# Side-chain swaps in a minibinder against dienelactone hydrolase

The target is dienelactone hydrolase from an Actinomycetes bacterium.

Target sequence: MVDEFILEFTHDRVMDFIFPGLPPTGRPVSLPTVAIVGLKDGRVDYEHIYWDQASALRQIGRLDAPGLPVVGAEASERLRRLVGSRRRRGRRTR

Starting binder sequence: SDYDYALTVLAPNADGTSAETFLVFVSRNGAEERIDLGDMRIDVEAEVDEDGNVTLTATIYYDEDDEDDYHVFTMRHLVRYRRV

Predicted starting complex, target first:
């Protein structure tokens, strides 16, 4: 199973699974996220989760890379628009 | 059963070292069923928009003696129209 979503939260506590070794920043985060989920007997057996780490670090103020094409929270809005466009074009597609 | 969607919810643990994943089953009217994840206390709210997109808001409570010790995770699932 592939699950595509926009993950949103506030970095208001230690979150080493995404920001290892970083103290809370109080900053909001919005990330397009893909989960590849293996099911067994109707339960989650395994999961692999993917996101743009550069975007996440920039959004909390821990990546300062002027002149590099790092996107912030606007990537979530772009994904929302792309899905809307595909829905209209892909109505006939499996 | 009567579910239109099987969606994932991510729930960080109390010390932030990992996130647990479980399935939430959602109908078009927003009814839901959660898989119990042992000791985690999670409230999940589902909102289904007019296009069939599902937003899950998980509130994870970390301390039974401190109701202000919680984290909110929102997952806006970009669900395709043809799912049902």
């Amino acid at each position: 199973m592939v699950d595509e979503f926009i993950l949103e939260f506030t970095h208001d506590r230690v979150m080493d699974f995404i920001f290892p070794g970083l103290p809370p920043t109080g900053r909001p985060v919005s990330l397009p996220t893909v989960a590849i989920v293996g099911l067994k007997d109707g339960r989650v057996d395994y999961e692999h989760i993917y996101w743009d780490q550069a975007s996440a670090l920039r959004q909390i103020g821990r990546l300062d890379a002027p002149g590099l094409p790092v996107v912030g929270a606007e990537a979530s809005e772009r994904l929302r628009r792309l899905v809307g466009s595909r829905r209209r074009r892909g109505r006939r597609t499996r | 059963s009567d579910y239109d969607y099987a969606l994932t919810v991510l729930a960080p643990n109390a010390d932030g070292t990992s996130a647990e994943t479980f399935l939430v089953f959602v109908s078009r009217n927003g009814a839901e069923e959660r898989i119990d994840l042992g000791d985690m206390r999670i409230d999940v709210e589902a909102e289904v928009d007019e296009d069939g997109n599902v937003t899950l808001t998980a509130t994870i409570y970390y301390d039974e003696d401190d109701e202000d010790d919680y984290h909110v995770f929102t997952m806006r699932h970009l669900v395709r129209y043809r799912r049902v």

None of these binders has been made or assayed; all structures and effects on binding are predictions.

## 1. Positions 12 and 69

The first mutant swaps P to K at position 12, in binder strand 1, and D to N at position 69, in a loop. The pair is predicted to be very harmful. In the starting design, which remains the incumbent, P12 rests against target F17 and D69 forms a salt bridge with target R13. The mutant cannot be placed reliably on the target, so the loss of either contact is only a possible cause.

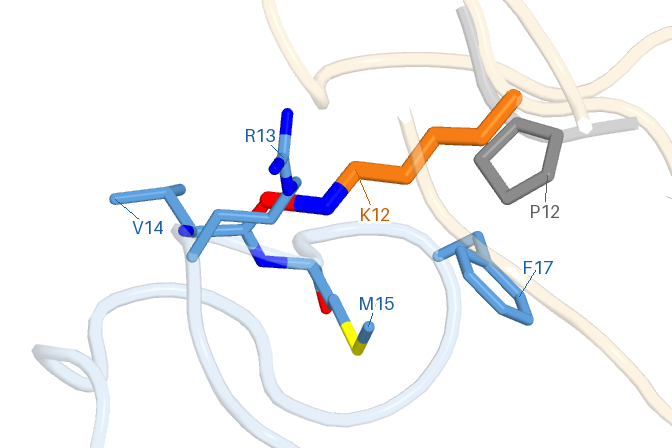
P to K at position 12, with the old side chain gray, the new one orange, and target R13, V14, M15 and F17 blue. Each close-up shows one of several predicted models, with close polar atoms joined by dashes; the text counts only contacts that most of the models share.

## 2. Positions 8, 15 and 17

Swapping T to Y at position 8, D to I at position 15 and T to V at position 17 is predicted to be strongly harmful. Binder T8, in strand 1, lies against target D3 and hydrogen-bonds to it, whereas the two loop residues only graze the target. No dependable binding arrangement emerges. Tyrosine may be too large for this site, although that swap is not isolated.

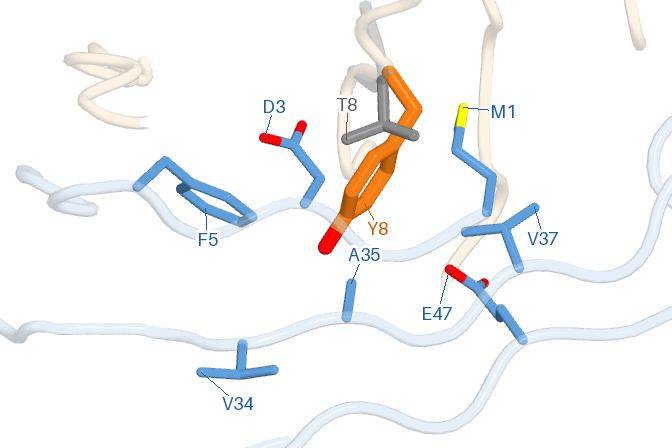
T to Y at position 8, with target M1, D3, F5 and V37.

## 3. Positions 76 and 78

This mutant combines R to K at position 76, in strand 6, with L to I at position 78, just beyond it. It is predicted to be harmless, and the incumbent stays. Binder K76 keeps the backbone hydrogen bond to target I6 but loses the salt bridge to target E8. Isoleucine preserves leucine's hydrophobic contacts with target I6, L79 and V83. Similar side chains appear acceptable while the backbone pairing survives.

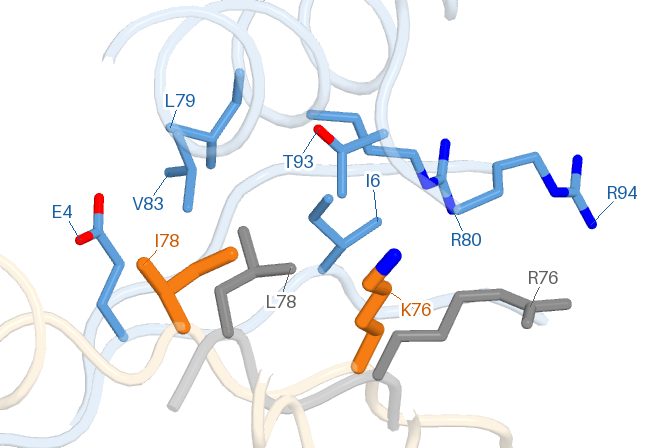
R to K at position 76 and L to I at position 78, with target E4, I6, L79, R80 and V83.

## 4. Positions 71 and 77

Two strand 6 swaps, H to F at position 71 and H to R at position 77, are predicted to be neutral and are not kept. Phenylalanine cannot make histidine's hydrogen bonds to target T10 and D12, but adds contact with target F9. Arginine trades a hydrogen bond to target D3 and contact with target F5 for a salt bridge to that aspartate. The gains and losses may cancel.

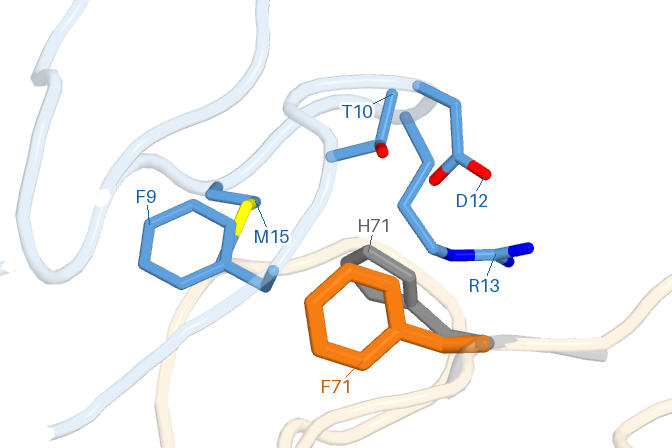
H to F at position 71, with target F9, T10, D12, R13 and M15.

## 5. Positions 10 and 19

With L to F at position 10 and A to L at position 19, in strands 1 and 2, the change is predicted to be harmless but brings no gain. Binder F10 retains contact with target F5 and I49 and also reaches target A35. Leucine, like alanine, meets target F17. This hydrophobic surface seems to accept extra bulk without rewarding it, and the incumbent stands.

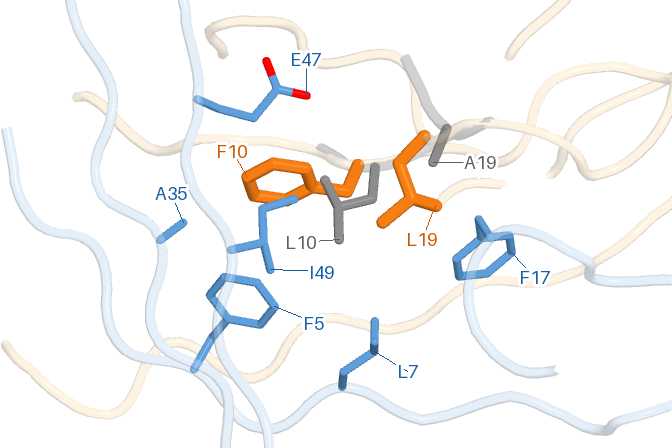
L to F at position 10 and A to L at position 19, with target F5, F17, A35 and I49.

## 6. Positions 8 and 16

Here T to E at position 8 accompanies G to D at position 16, a combination predicted to be severely harmful. In the incumbent, T8 hydrogen-bonds to target D3, and loop residue G16 pairs with the backbone of target D16 and F17. The mutant has no trustworthy placement. Both swaps put acids near target acids, so repulsion is plausible, as is a need for glycine's flexibility.

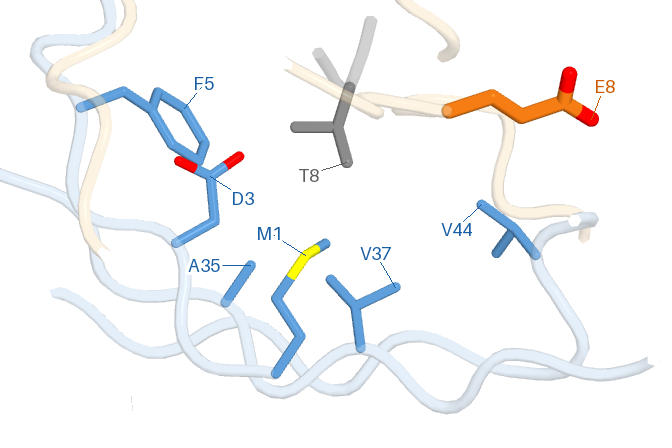
T to E at position 8, with target M1, D3, F5 and V37.

## 7. Positions 15, 35 and 82

The swaps are D to E at position 15, I to E at position 35 and R to Q at position 82. They are predicted to be harmless and are not carried forward. Binder positions 15, in a loop, and 35, in strand 3, only brush the target before and after. Position 82, near the chain's end, loses a faint contact with target R94. Their peripheral location probably explains the tolerance.

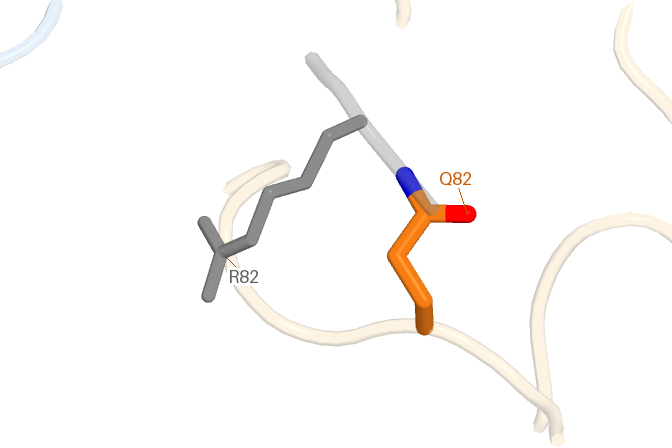
R to Q at position 82, with the old binder overlaid on the new pose and no target residue near enough to draw.

## 8. Positions 7 and 69

Pairing L to I at position 7 with D to I at position 69 is predicted to be harmful. Binder position 7, in strand 1, skims target D3 in both designs. Uncharged isoleucine at 69, however, loses the salt bridge to target R13, and binder Y62 also leaves that arginine. This weakened hold is the likelier cause.

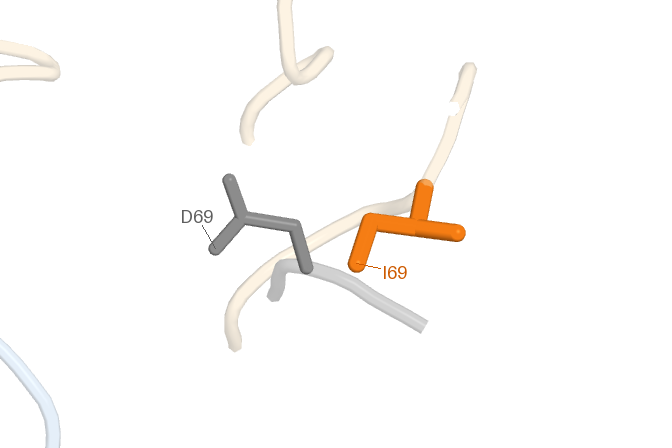
D to I at position 69, with the old binder overlaid on the new pose and no target residue within drawing range.

## 9. Positions 15 and 77

A mutant carrying D to W at position 15 and H to W at position 77 is predicted to be harmful. Binder position 15 remains marginal. Binder W77 lies against target D3 and F5 but lacks histidine's hydrogen bond to the aspartate, and binder H71 loses its bond to target T10. The larger ring apparently fails to compensate for these polar contacts.

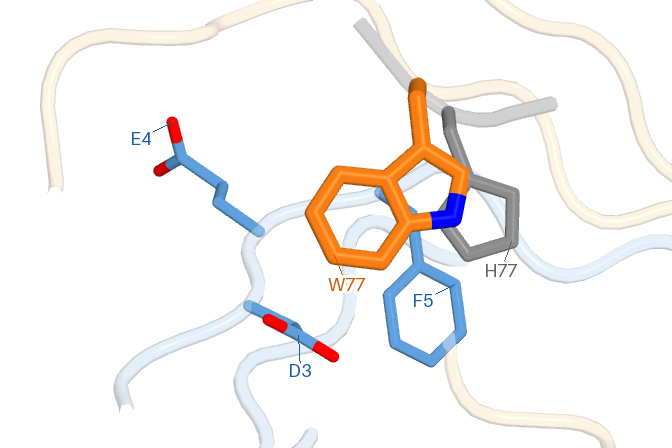
H to W at position 77, with target D3, E4 and F5.

## 10. Positions 18 and 71

Swapping S to I at position 18 and H to Q at position 71 is predicted to be helpful, and this mutant becomes the incumbent. Binder loop position 18 only grazes target F17 either way. Glutamine's amide reproduces histidine's hydrogen bonds to target D12 and the target T10 backbone, and the side chain still meets target R13 and M15. Binder Y70 loses a backbone hydrogen bond to target R13. These contacts do not explain the gain.

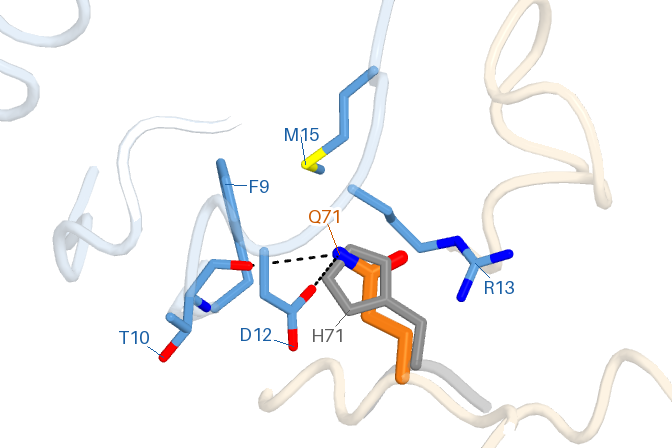
H to Q at position 71, with target T10, D12, R13 and M15.

## 11. Positions 69 and 76

The new incumbent receives D to G at position 69 and R to N at position 76, which together are predicted to be very harmful. The swaps remove the charges that pair with target R13 and E8, respectively. Losing both salt bridges could loosen strand 6 from the target, but there is no reliable model of the complex to confirm this.

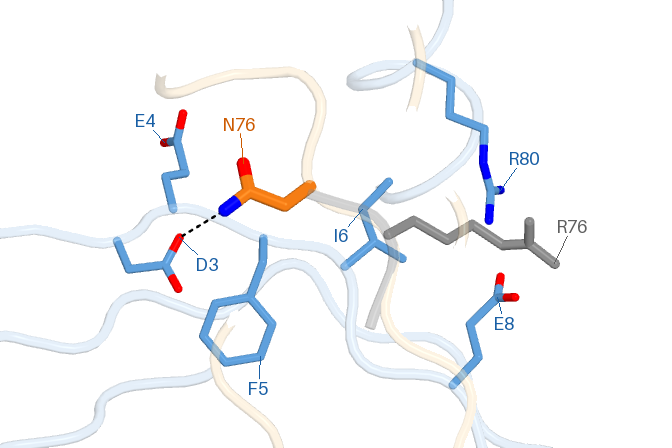
R to N at position 76, with target I6, E8 and R80.

## 12. Positions 17, 29 and 75

Together, T to S at position 17, N to D at position 29 and M to F at position 75 are predicted to be harmless, leaving the incumbent in place. The two loop positions make little or no target contact. In strand 6, phenylalanine keeps methionine's contact with target F5 and adds target L7, while binder F73 loses target L7 and F17. Packing seems merely redistributed.

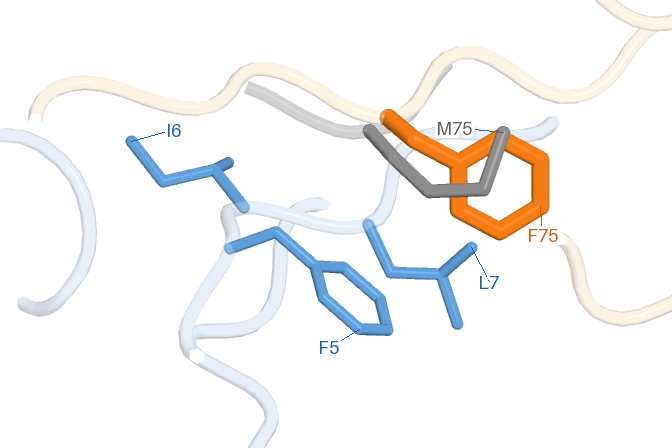
M to F at position 75, with target F5, I6 and L7.

## 13. Positions 73, 78 and 81

This mutant has F to L at position 73, L to F at position 78 and Y to W at position 81. It is predicted to be harmful. In binder strand 6, F73 spans target L7, F9, M15 and F17, whereas leucine reaches only the first. Binder F78 adds contacts with target I6 and R80, and position 81 makes no lasting contact. An underfilled hydrophobic patch is a reasonable explanation, though binder L10 also loses target F5 and I49.

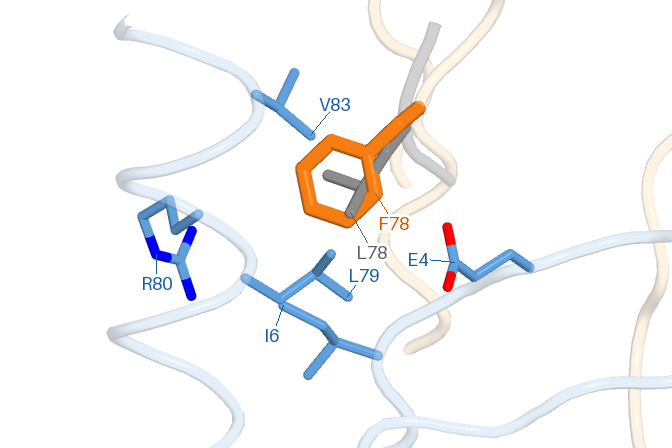
L to F at position 78, with target I6, L79, R80 and V83.

## 14. Positions 7, 62 and 79

Combining L to N at position 7, Y to H at position 62 and V to F at position 79 is predicted to be strongly harmful. Position 7 stays marginal. In the binder's loops, H62 adds a hydrogen bond to target R13, and F79 settles against target E4 and V83, where valine made little contact. However, the binder shifts, separating its L10 from target F5 and its A19 from target F17. That displacement may outweigh the local gains.

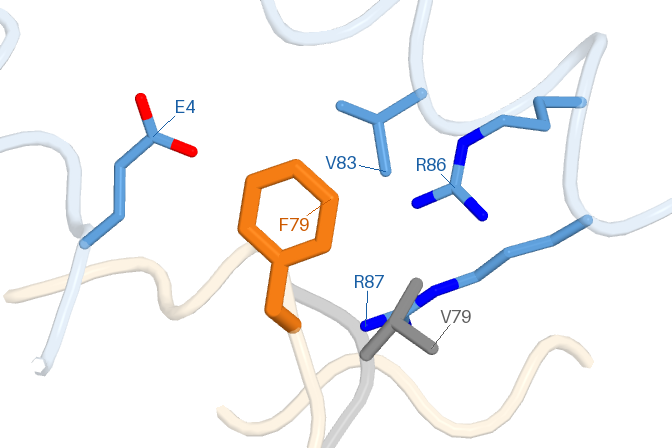
V to F at position 79, with target E4, V83, R86 and R87.

## 15. Positions 17 and 21

When T to S at position 17 joins T to Y at position 21, the effect is predicted to be harmful. Position 17 keeps its faint contacts. In strand 2, tyrosine touches target E47 and I49 but lacks threonine's hydrogen bond to the glutamate. Binder L23 also loses target L39, and binder F73 loses target L7 and F17, suggesting that the large ring disturbs the fit.

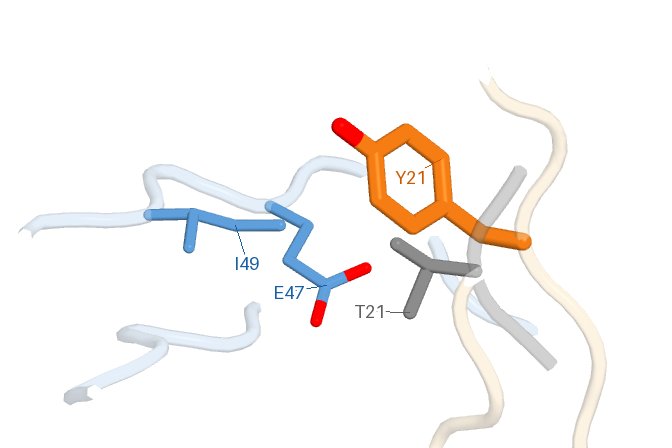
T to Y at position 21, with target E47 and I49.

## 16. Positions 35 and 76

The pair I to K at position 35 and R to Q at position 76 is predicted to be harmful. Position 35 loses only a glancing contact. Binder Q76 keeps the backbone bond to target I6 and replaces a like-charge encounter with target R80 by a hydrogen bond, but forfeits the salt bridge to target E8. Since lysine is tolerated without that bridge, positive charge may matter more than the specific pairing, though binder K35 could contribute.

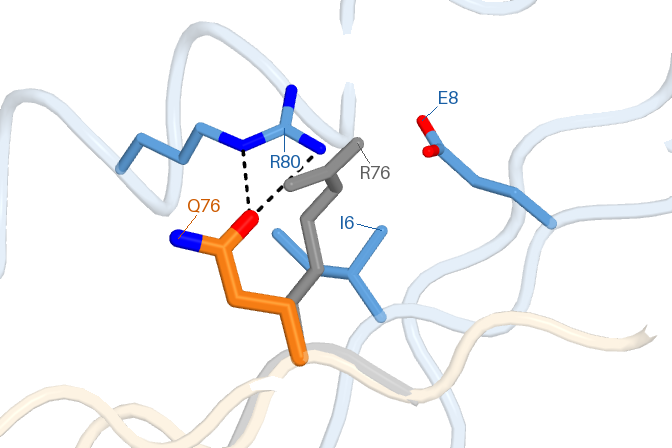
R to Q at position 76, with target I6, E8 and R80.

## 17. Positions 8, 75 and 80

Here the swaps are T to S at position 8, M to R at position 75 and R to K at position 80. The set is predicted to be severely harmful. Serine hydrogen-bonds to target D3 and E47 but loses threonine's packing, arginine brings a charge against hydrophobic target F5, and binder loop position 80 leaves target E4. The binder shifts, and its L10 and A19 lose target F5 and F17. Any of the swaps could be responsible.

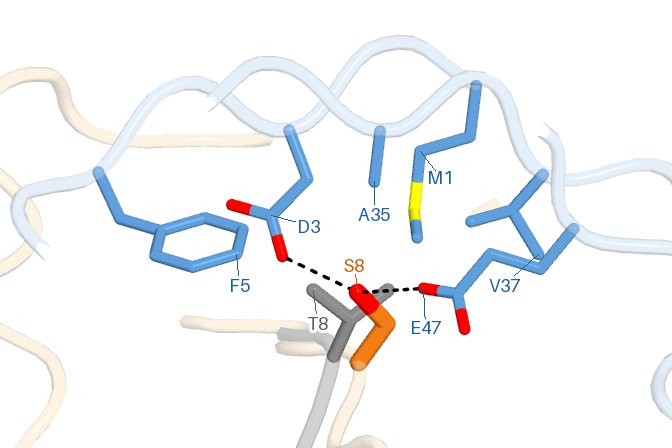
T to S at position 8, with target D3, F5 and E47.

## 18. Positions 17, 21 and 52

A mutant with T to S at position 17, T to V at position 21 and G to D at position 52 is predicted to be helpful and replaces the incumbent. Valine, similar in shape to threonine, stays against target E47 without the hydrogen bond. Position 17 remains peripheral, and position 52, in strand 5, has no persistent contact. Binder T8 gains contact with target F5, and binder A14 a backbone hydrogen bond to target R13. The contrast with tyrosine suggests that compactness matters more than hydrogen bonding at 21, but no swap earns sole credit.

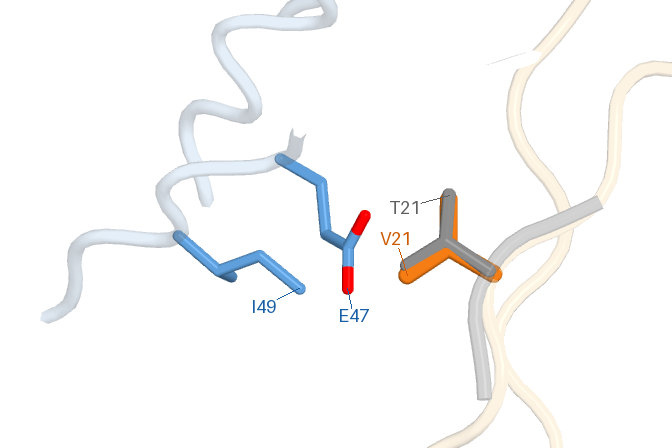
T to V at position 21, with target E47 and I49.

## The final design and what the predictions favor

Mutant 18 is the best design and is predicted to bind far better than the start. It carries S17, I18, V21, D52 and Q71.

Final binder sequence: SDYDYALTVLAPNADGSIAEVFLVFVSRNGAEERIDLGDMRIDVEAEVDEDDNVTLTATIYYDEDDEDDYQVFTMRHLVRYRRV

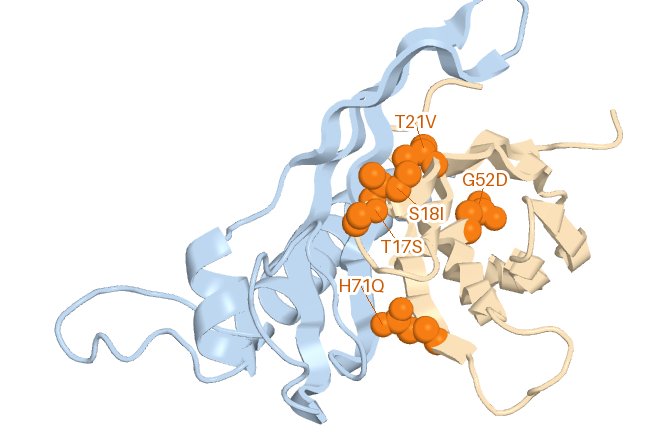
The whole final complex, with the target pale blue, the binder pale orange and side chains that differ from the start as orange spheres.

The predictions favor a binder whose positions 74, 76 and 78 pair backbone to backbone with target E8, I6 and E4, and whose loop G16 pairs with target D16 and F17. Hydrophobic side chains support this frame: phenylalanine at 73 across target L7, F9, M15 and F17, methionine or phenylalanine at 75 and leucine or phenylalanine at 10 against target F5, and leucine or isoleucine at 78 against the target helix at L79 and V83. Binder P12 helps cover target F17, and compact valine suits position 21.

Among polar residues, the predictions favor threonine at 8 beside target D3, aspartate at 69 for target R13, glutamine at 71 for target T10 and D12, histidine or arginine at 77, and a positive charge at 76.

They disfavor replacing binder T8, neutralizing 69 or 76, shrinking 73, introducing charge at 12, 16 or 75, and placing large rings at 21, 77 or 79. Because every mutant combines swaps, each of these preferences is an inference.